Biochemist: The target is a Fels-1 Propage domain-containing protein from Pseudomonadota, with this sequence: MKQPIRFACLALFFAVAATATGAEHAAGVRSPAPGVLCDPYLCANDQGISRELTARHLGEKAAARLFSQGEFDRTEFTLANGVFCDTKERLCRKDRYFGSDGKRSGEVSEQYTQLLFGK

The starting design is a 77-residue minibinder: MSEEIKELIKRVEKKMDKLYSDAEYGVSLGILQVAQGMYNHIMKNIKKFSDEELIEMFKELDEALEELLEEVEEAKQ

In silico complex, binder last:
Amino acid sequence: MKQPIRFACLALFFAVAATATGAEHAAGVRSPAPGVLCDPYLCANDQGISRELTARHLGEKAAARLFSQGEFDRTEFTLANGVFCDTKERLCRKDRYFGSDGKRSGEVSEQYTQLLFGK
Amino acid sequence: MSEEIKELIKRVEKKMDKLYSDAEYGVSLGILQVAQGMYNHIMKNIKKFSDEELIEMFKELDEALEELLEEVEEAKQ
Repeated sequence: MKQPIRFACLALFFAVAATATGAEHAAGVRSPAPGVLCDPYLCANDQGISRELTARHLGEKAAARLFSQGEFDRTEFTLANGVFCDTKERLCRKDRYFGSDGKRSGEVSEQYTQLLFGK
Repeated sequence: MSEEIKELIKRVEKKMDKLYSDAEYGVSLGILQVAQGMYNHIMKNIKKFSDEELIEMFKELDEALEELLEEVEEAKQ
């Protein structure tokens, strides 16, 4: 019995009304506080993408926009510079890709892993 | 794994990369996280699916990402 894949995109709304807030800020990933990583669109800690941190460091409008599309998995995420972090594995990698064996193929990012997880 | 599947995977990955780089043009990061979740699910379970199933799933994801890219391209204009 094959598993249908078609479910993922059906109920989502586009948040096409991008705000002008922060539009000029093209900065990459930064760490505004210990254990916190932000890009221009989201902030996360060792528990994952955080609405509170996003609101604190990027503003309430950014946080509302990020979460306006409903629930999503906050425990793994890709930052705007391509760095991928997985809070269950407690590792960040330089990219989000997989090899043909079904395992993550990205090199471990010691810098981001240390920043987010203290490793 | 067939070359067709490898090619589809590369196309999906490139489209996701472009959407992340163009997120300032109105792509909701929440929608992009959902698309990433679909990609992650397929890849984590890649050995459980037949080649025919993989082709179908990646073609659907590729088409959905292409629609998102078209919306971004329109927003740039």

How does it sit on the target?

Structural biologist: It has three helices, but no reliable placement on the target. All structures and outcomes here come from computational assessment of the interface, not from experiment. Each mutant is built on and compared with the reference, meaning the best design so far.

Biochemist: What about D17V in the binder's first helix, with M38W in its second?

Structural biologist: Neither original residue has assignable contacts. The pair is predicted to be damaging. The mutant cannot be placed reliably either, so there is no structural explanation.

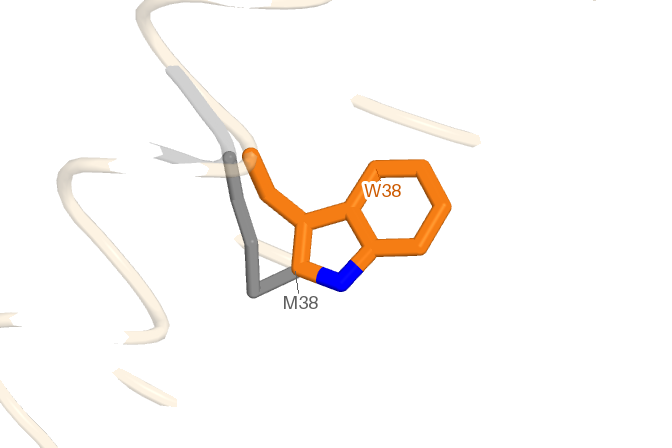
M38W, with the old binder laid onto the new pose and no target residue near enough to draw; close-ups show old side chains in gray, new ones in orange and target residues in blue. Only one of the repeated predictions is pictured each time, with dashes for its possible hydrogen bonds; only those that persist from model to model count as bonds in the text.

Biochemist: And E13R with M16L, both in the first helix?

Structural biologist: Their original partners are also unknown. The substitutions are predicted to be neutral, and the binder's position stays uncertain.

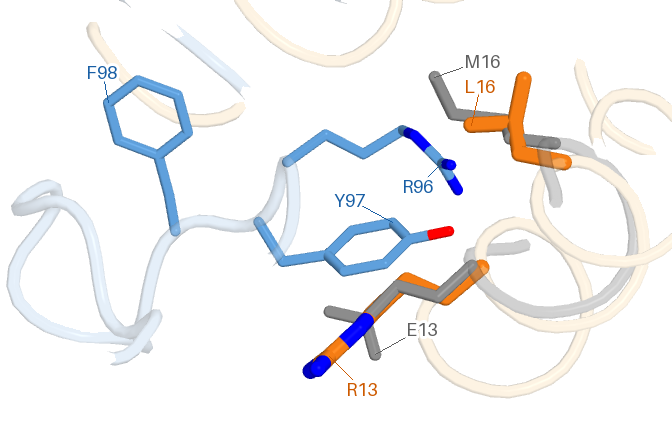
E13R and M16L, with target R96, Y97 and F98.

Biochemist: How do I31Y, Y39I and M43L fare together?

Structural biologist: All three sit in the second helix, with no defined contacts. Predicted affinity falls. With no trustworthy pose, I cannot say which substitution is responsible.

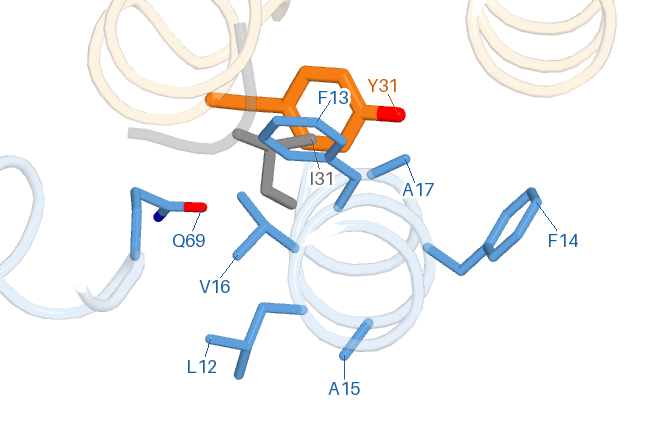
I31Y, with target L12 through A17 and Q69.

Biochemist: What about N40S in the second helix and E53Q in the third?

Structural biologist: Again, the old residues have no known partners. Predicted affinity rises sharply, and this mutant becomes the reference. It has a defined pose, in which binder S40 hydrogen-bonds to target E76 and R104 and packs against F98, while binder Q53 makes no lasting contact. A small hydroxyl side chain may fit well between those charged groups, though the pairing prevents crediting serine alone.

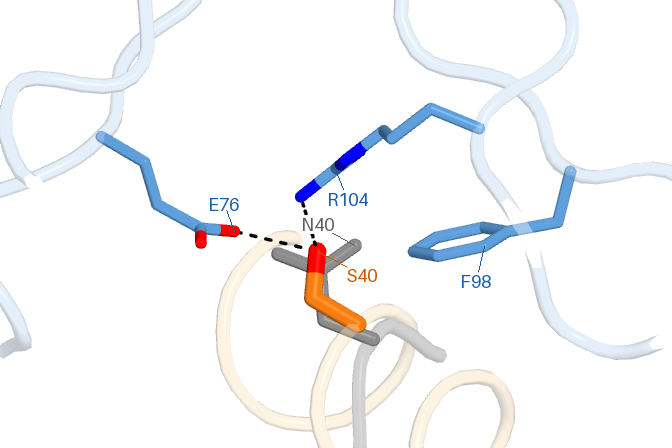
N40S, with target E76, F98 and R104.

Biochemist: What does K44A do, one turn along from the binder's S40?

Structural biologist: The lysine forms a salt bridge with target E76 and rests on F98, but lies near the positive R104. Alanine is predicted to be tolerated. It still touches target F98, while the pose shifts and binder Y39 leaves target Y97. Losing an attraction and a repulsion together may roughly cancel. The reference keeps lysine.

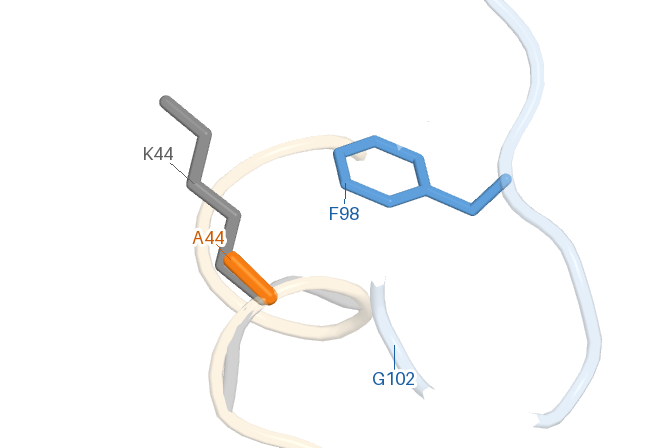
K44A, with the old binder laid onto the new pose, and target F98 and G102.

Biochemist: And V34L with L68M?

Structural biologist: Binder V34, in the second helix, grazes target E71 and F72, while binder L68, in the third, has no steady partner. The pair is predicted to be harmless. The pose shifts and the new leucine packs against target F72, with the methionine unengaged, but the closer contact brings no evident gain and neither is kept.

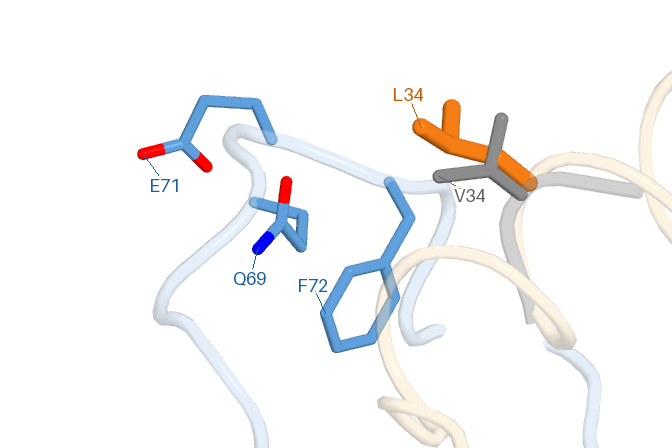
V34L, with target Q69, E71 and F72.

Biochemist: What happens with M16R?

Structural biologist: The methionine lightly brushes R96 in a target loop. Arginine is predicted to be strongly deleterious. The binder no longer has a dependable pose, plausibly because the two arginines repel.

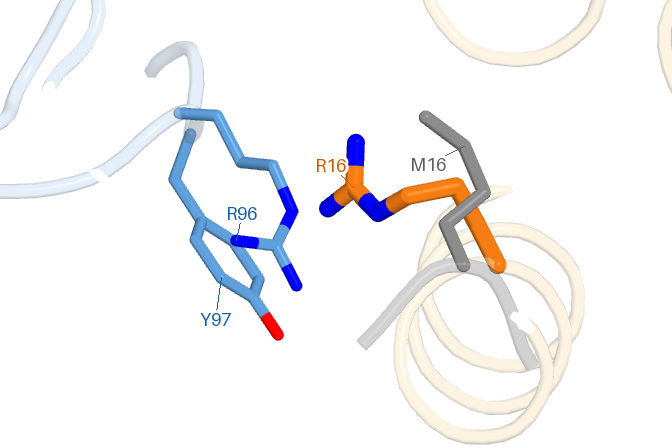
M16R, with target R96 and Y97.

Biochemist: And next door, D17I?

Structural biologist: The aspartate makes a salt bridge with target R96, and both hydrogen-bonds to and packs against Y97. Predicted affinity falls. Isoleucine retains only the packing, and in the shifted pose binder E24 loses its backbone hydrogen bond to target Y41. This site probably needs the carboxylate's polar interactions, which a hydrocarbon cannot supply.

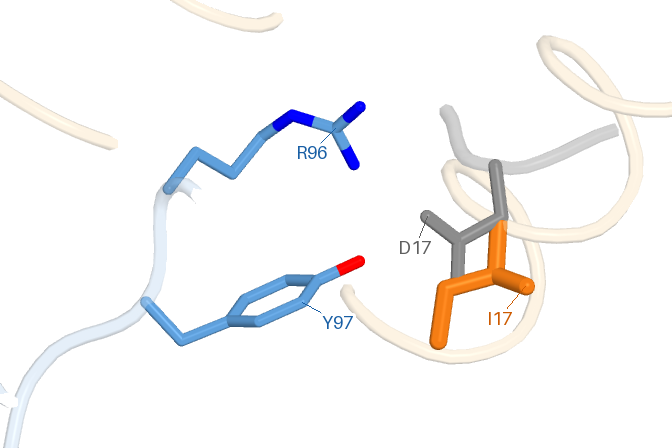
D17I, with target R96 and Y97.

Biochemist: How about Q36K, in the second helix?

Structural biologist: The glutamine lies against target F84, on a strand, and R96. Lysine is predicted to be very harmful. No reliable pose remains, and a positive charge near target R96 is again the likely cause.

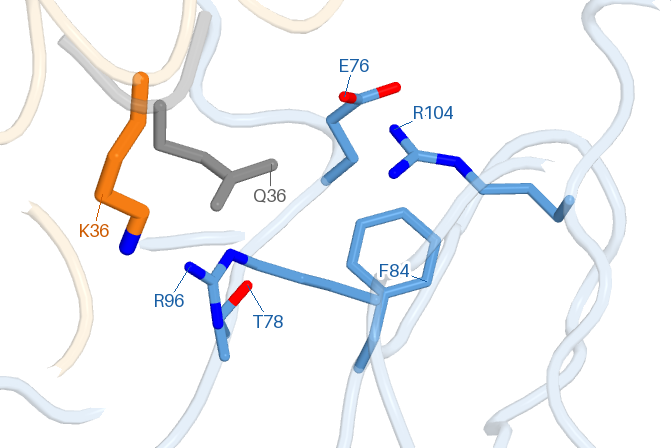
Q36K, with target E76, T78, F84, R96 and R104.

Biochemist: What does M16H do?

Structural biologist: It replaces the same methionine at the edge of target R96, and is predicted to be neutral. Histidine packs against that arginine and hydrogen-bonds to it. As the pose adjusts, binder Y20 trades target R96 for T78 and L79, and binder Y39 loses target Y97. Gains and losses may balance, and the reference stands.

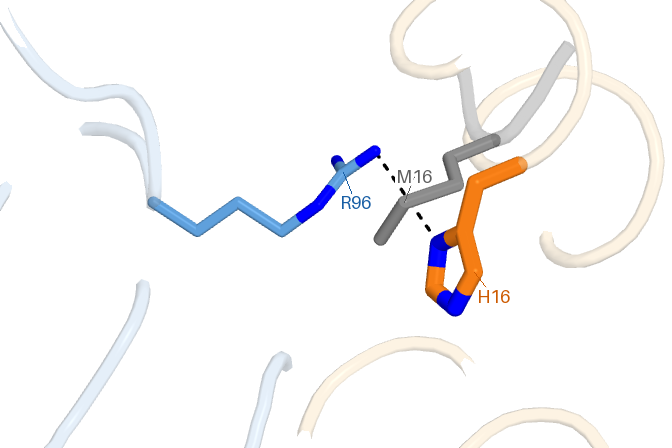
M16H, with target R96.

Biochemist: What about S40N, H41F and E60I together?

Structural biologist: Binder S40 bonds to target E76 and R104 and touches F98. Binder H41 has no steady contact, and E60, in the third helix, meets target F7. The combination is predicted to be damaging. Asparagine keeps target E76 and F98 but loses R104, and neither new hydrophobic residue engages. The pose shifts, separating binder Q33 and Q36 from target F77 and F84. That fits a preference for serine without isolating it.

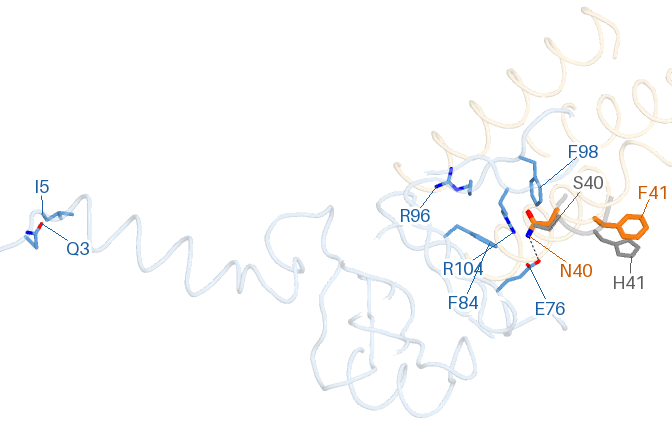
S40N and H41F, with target residues including E76, F98 and R104.

Biochemist: And E71M, in the binder's third helix?

Structural biologist: That glutamate rests against target A15. Methionine is predicted to be tolerated, though it is not carried forward. The pose shifts and the contact disappears, suggesting it contributes little.

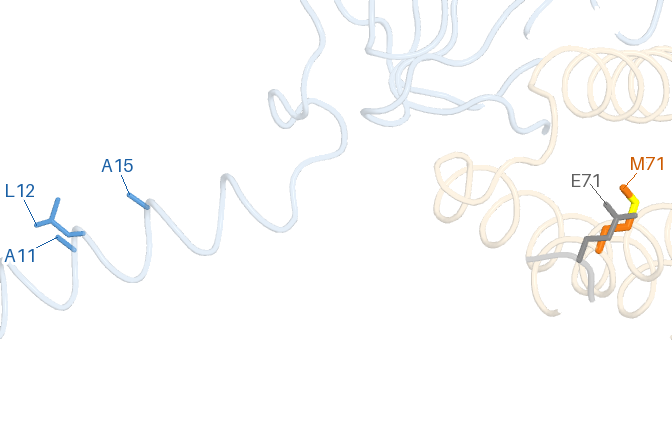
E71M, with target A11, L12 and A15.

Biochemist: What does S28V do, early in the second helix?

Structural biologist: The serine only skims target R65 and Q69. Valine is predicted to be highly advantageous, giving a new reference. It scarcely reaches target Q69 itself, but the binder resettles. Binder Y25 now packs against target Y41, binder A23 replaces E24 in bonding to that tyrosine through the backbone, and binder M16 presses on target R96. Some packing by binder A23 and I31 is lost. The benefit is probably indirect, through how the helix sits.

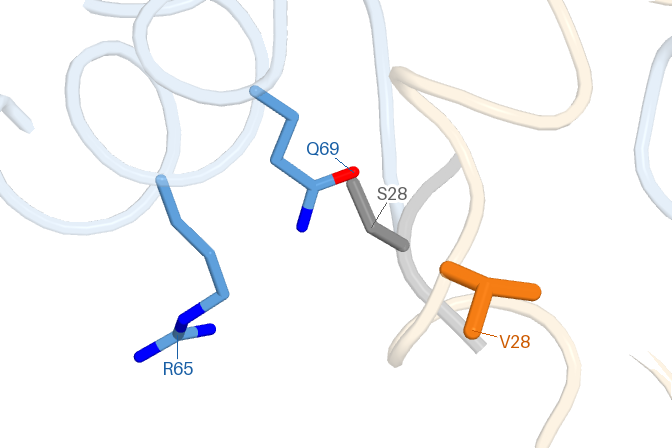
S28V, with target R65 and Q69.

Biochemist: And nearby, L29V with I31S?

Structural biologist: Binder L29 packs against target Y41 and L66, and the backbone of binder I31 hydrogen-bonds to target Q69. The pair is predicted to be deleterious. Both new residues keep those partners, but binder V27 and G30 lose their backbone bonds to target Q69. That may outweigh the contacts gained with target D39 and F77, though either substitution could be responsible.

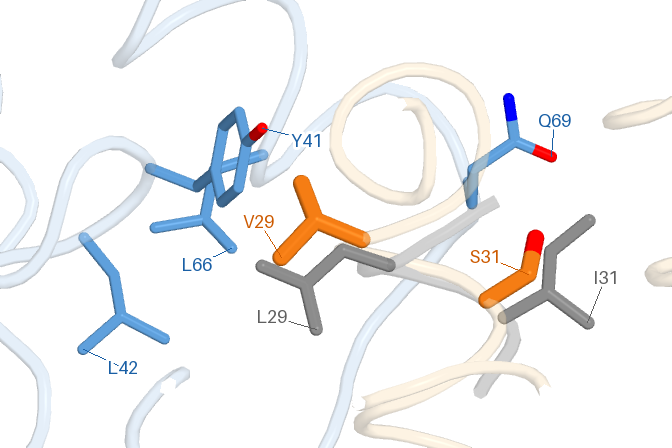
L29V and I31S, with target Y41, L42, L66 and Q69.

Biochemist: How does M16F with I31K fare?

Structural biologist: The methionine lies on target R96, and the isoleucine has that backbone bond to Q69. The pair is predicted to be beneficial and joins the reference. Phenylalanine keeps the contact with target R96, lysine keeps the backbone bond and adds packing against Q69, and binder Q33 gains target F77. An aromatic ring can pair favorably with arginine, and lysine's long chain can lie along glutamine, so either might contribute.

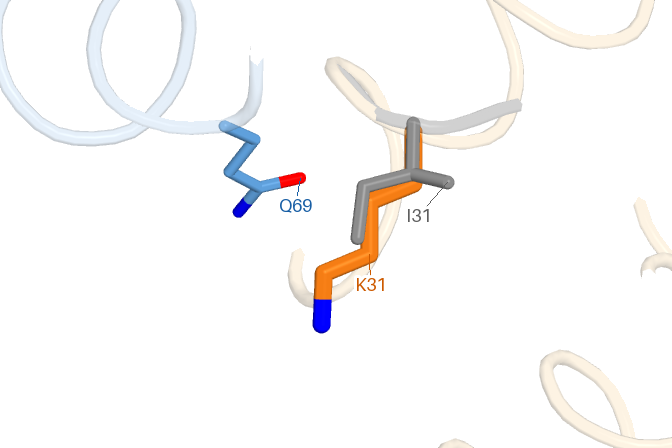
I31K, with target Q69.

Biochemist: What about Q36I?

Structural biologist: In this reference, the glutamine hydrogen-bonds to target T78 and packs against F84. Predicted affinity falls. Isoleucine touches target R96 instead, while binder Y25 loses a bond to the backbone of target A80 and binder Q33 leaves target F77. The shorter, branched side chain may fit the target's strands poorly.

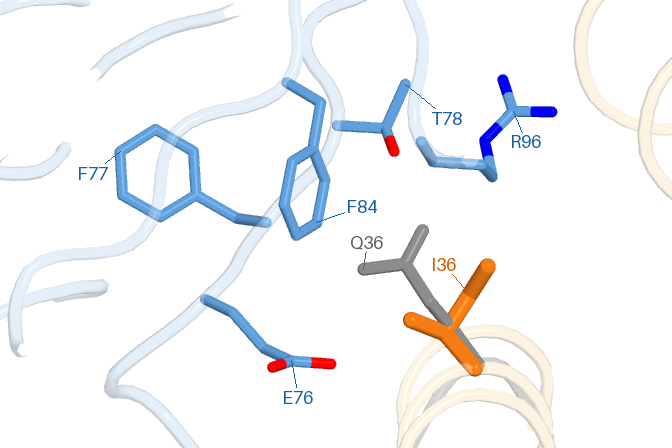
Q36I, with target E76, F77, T78, F84 and R96.

Biochemist: And F16R?

Structural biologist: The ring rests on target R96. Replacing it with arginine is predicted to be severely damaging. The binder's placement becomes uncertain, as with M16R, which again suggests charge repulsion.

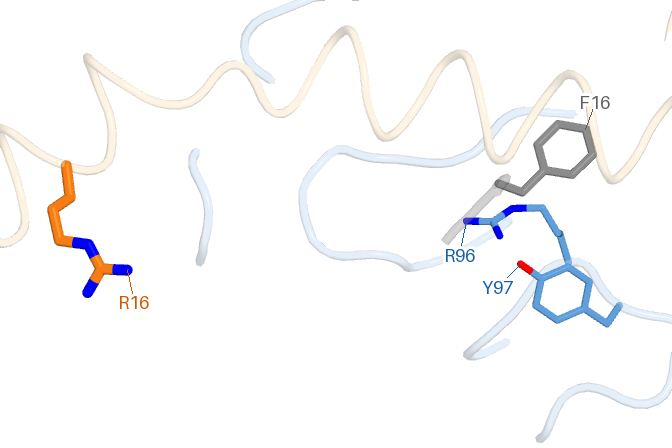
F16R, with the mutant laid onto the earlier design's pose, and target R96 and Y97.

Biochemist: What do E13R, V34K and Q36F do together?

Structural biologist: Binder E13 packs against target Y97 and bonds to it through the backbone. Binder V34 sits on target F72, and binder Q36 meets target T78 and F84. The set is predicted to be helpful and becomes the reference. Arginine preserves both contacts with target Y97, lysine only grazes target E71 and F72, and phenylalanine spreads across target E76, F84 and R96. Binder Y39 also gains a bond to the backbone of target F98, and binder M1 reaches target S100. The ring's broad packing is a plausible contributor, but no mutant isolates it.

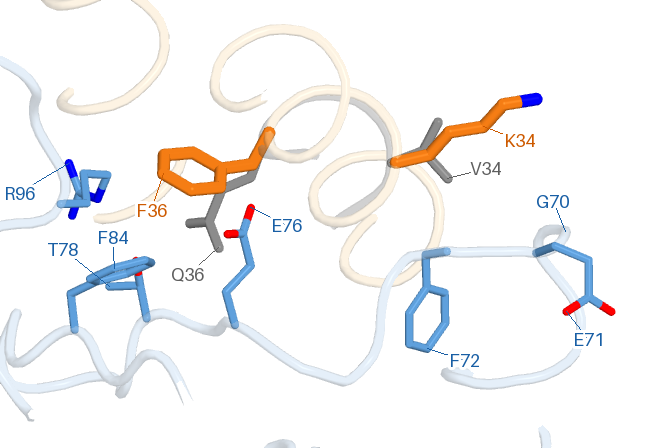
Q36F and V34K, with target residues including E71, F72, E76, F84 and R96.

Biochemist: And K47L, late in the second helix?

Structural biologist: The lysine lies against target D101. Leucine is predicted to be harmless, but is not kept. It hardly reaches that aspartate, and binder M1 leaves target S100, so both contacts seem peripheral.

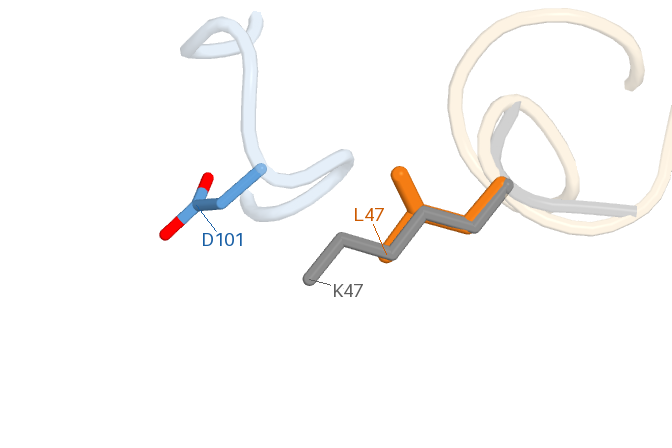
K47L, with target D101.

Biochemist: Which design ranks best overall?

Structural biologist: The one carrying E13R, M16F, S28V, I31K, V34K, Q36F, N40S and E53Q. Its predicted affinity is far above the starting design's, and its interface is modelled with confidence. Its sequence is: MSEEIKELIKRVRKKFDKLYSDAEYGVVLGKLQKAFGMYSHIMKNIKKFSDEQLIEMFKELDEALEELLEEVEEAKQ

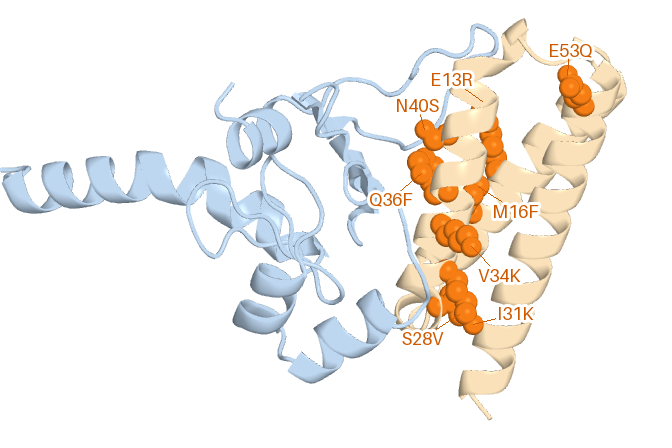
The whole final complex, with the target pale blue, the binder pale orange and side chains that differ from the start as orange spheres.

Biochemist: So what does this target want from a binder?

Structural biologist: The predictions favor two helices sharing the work. On the first, they favor aspartate at binder position 17, pairing with target R96 and Y97, and an uncharged residue at 16, where phenylalanine lies against target Y97 in the best design. Binder Y20 adds packing against target T78 and R96.

Early in the second helix, they favor valine at 28, with binder Y25 and L29 covering target Y41 and the backbone at 27, 30 and 31 bonding to target Q69. Binder Q33 packs against target I49, F72 and F77 and bonds to the target's backbone. Further along, the favored combinations have an aromatic ring at 36 and a small hydroxyl side chain at 40, with binder Y39, M43 and K44 around target F98. Binder positions 44, 47 and 71 each tolerate the replacement tried.

The predictions most strongly disfavor positive charge at binder positions 16 and 36, beside target R96, although the best design accommodates it at 13, 31 and 34. They also argue against isoleucine at 17 or 36, and against shortening the side chains at 29 and 31 together.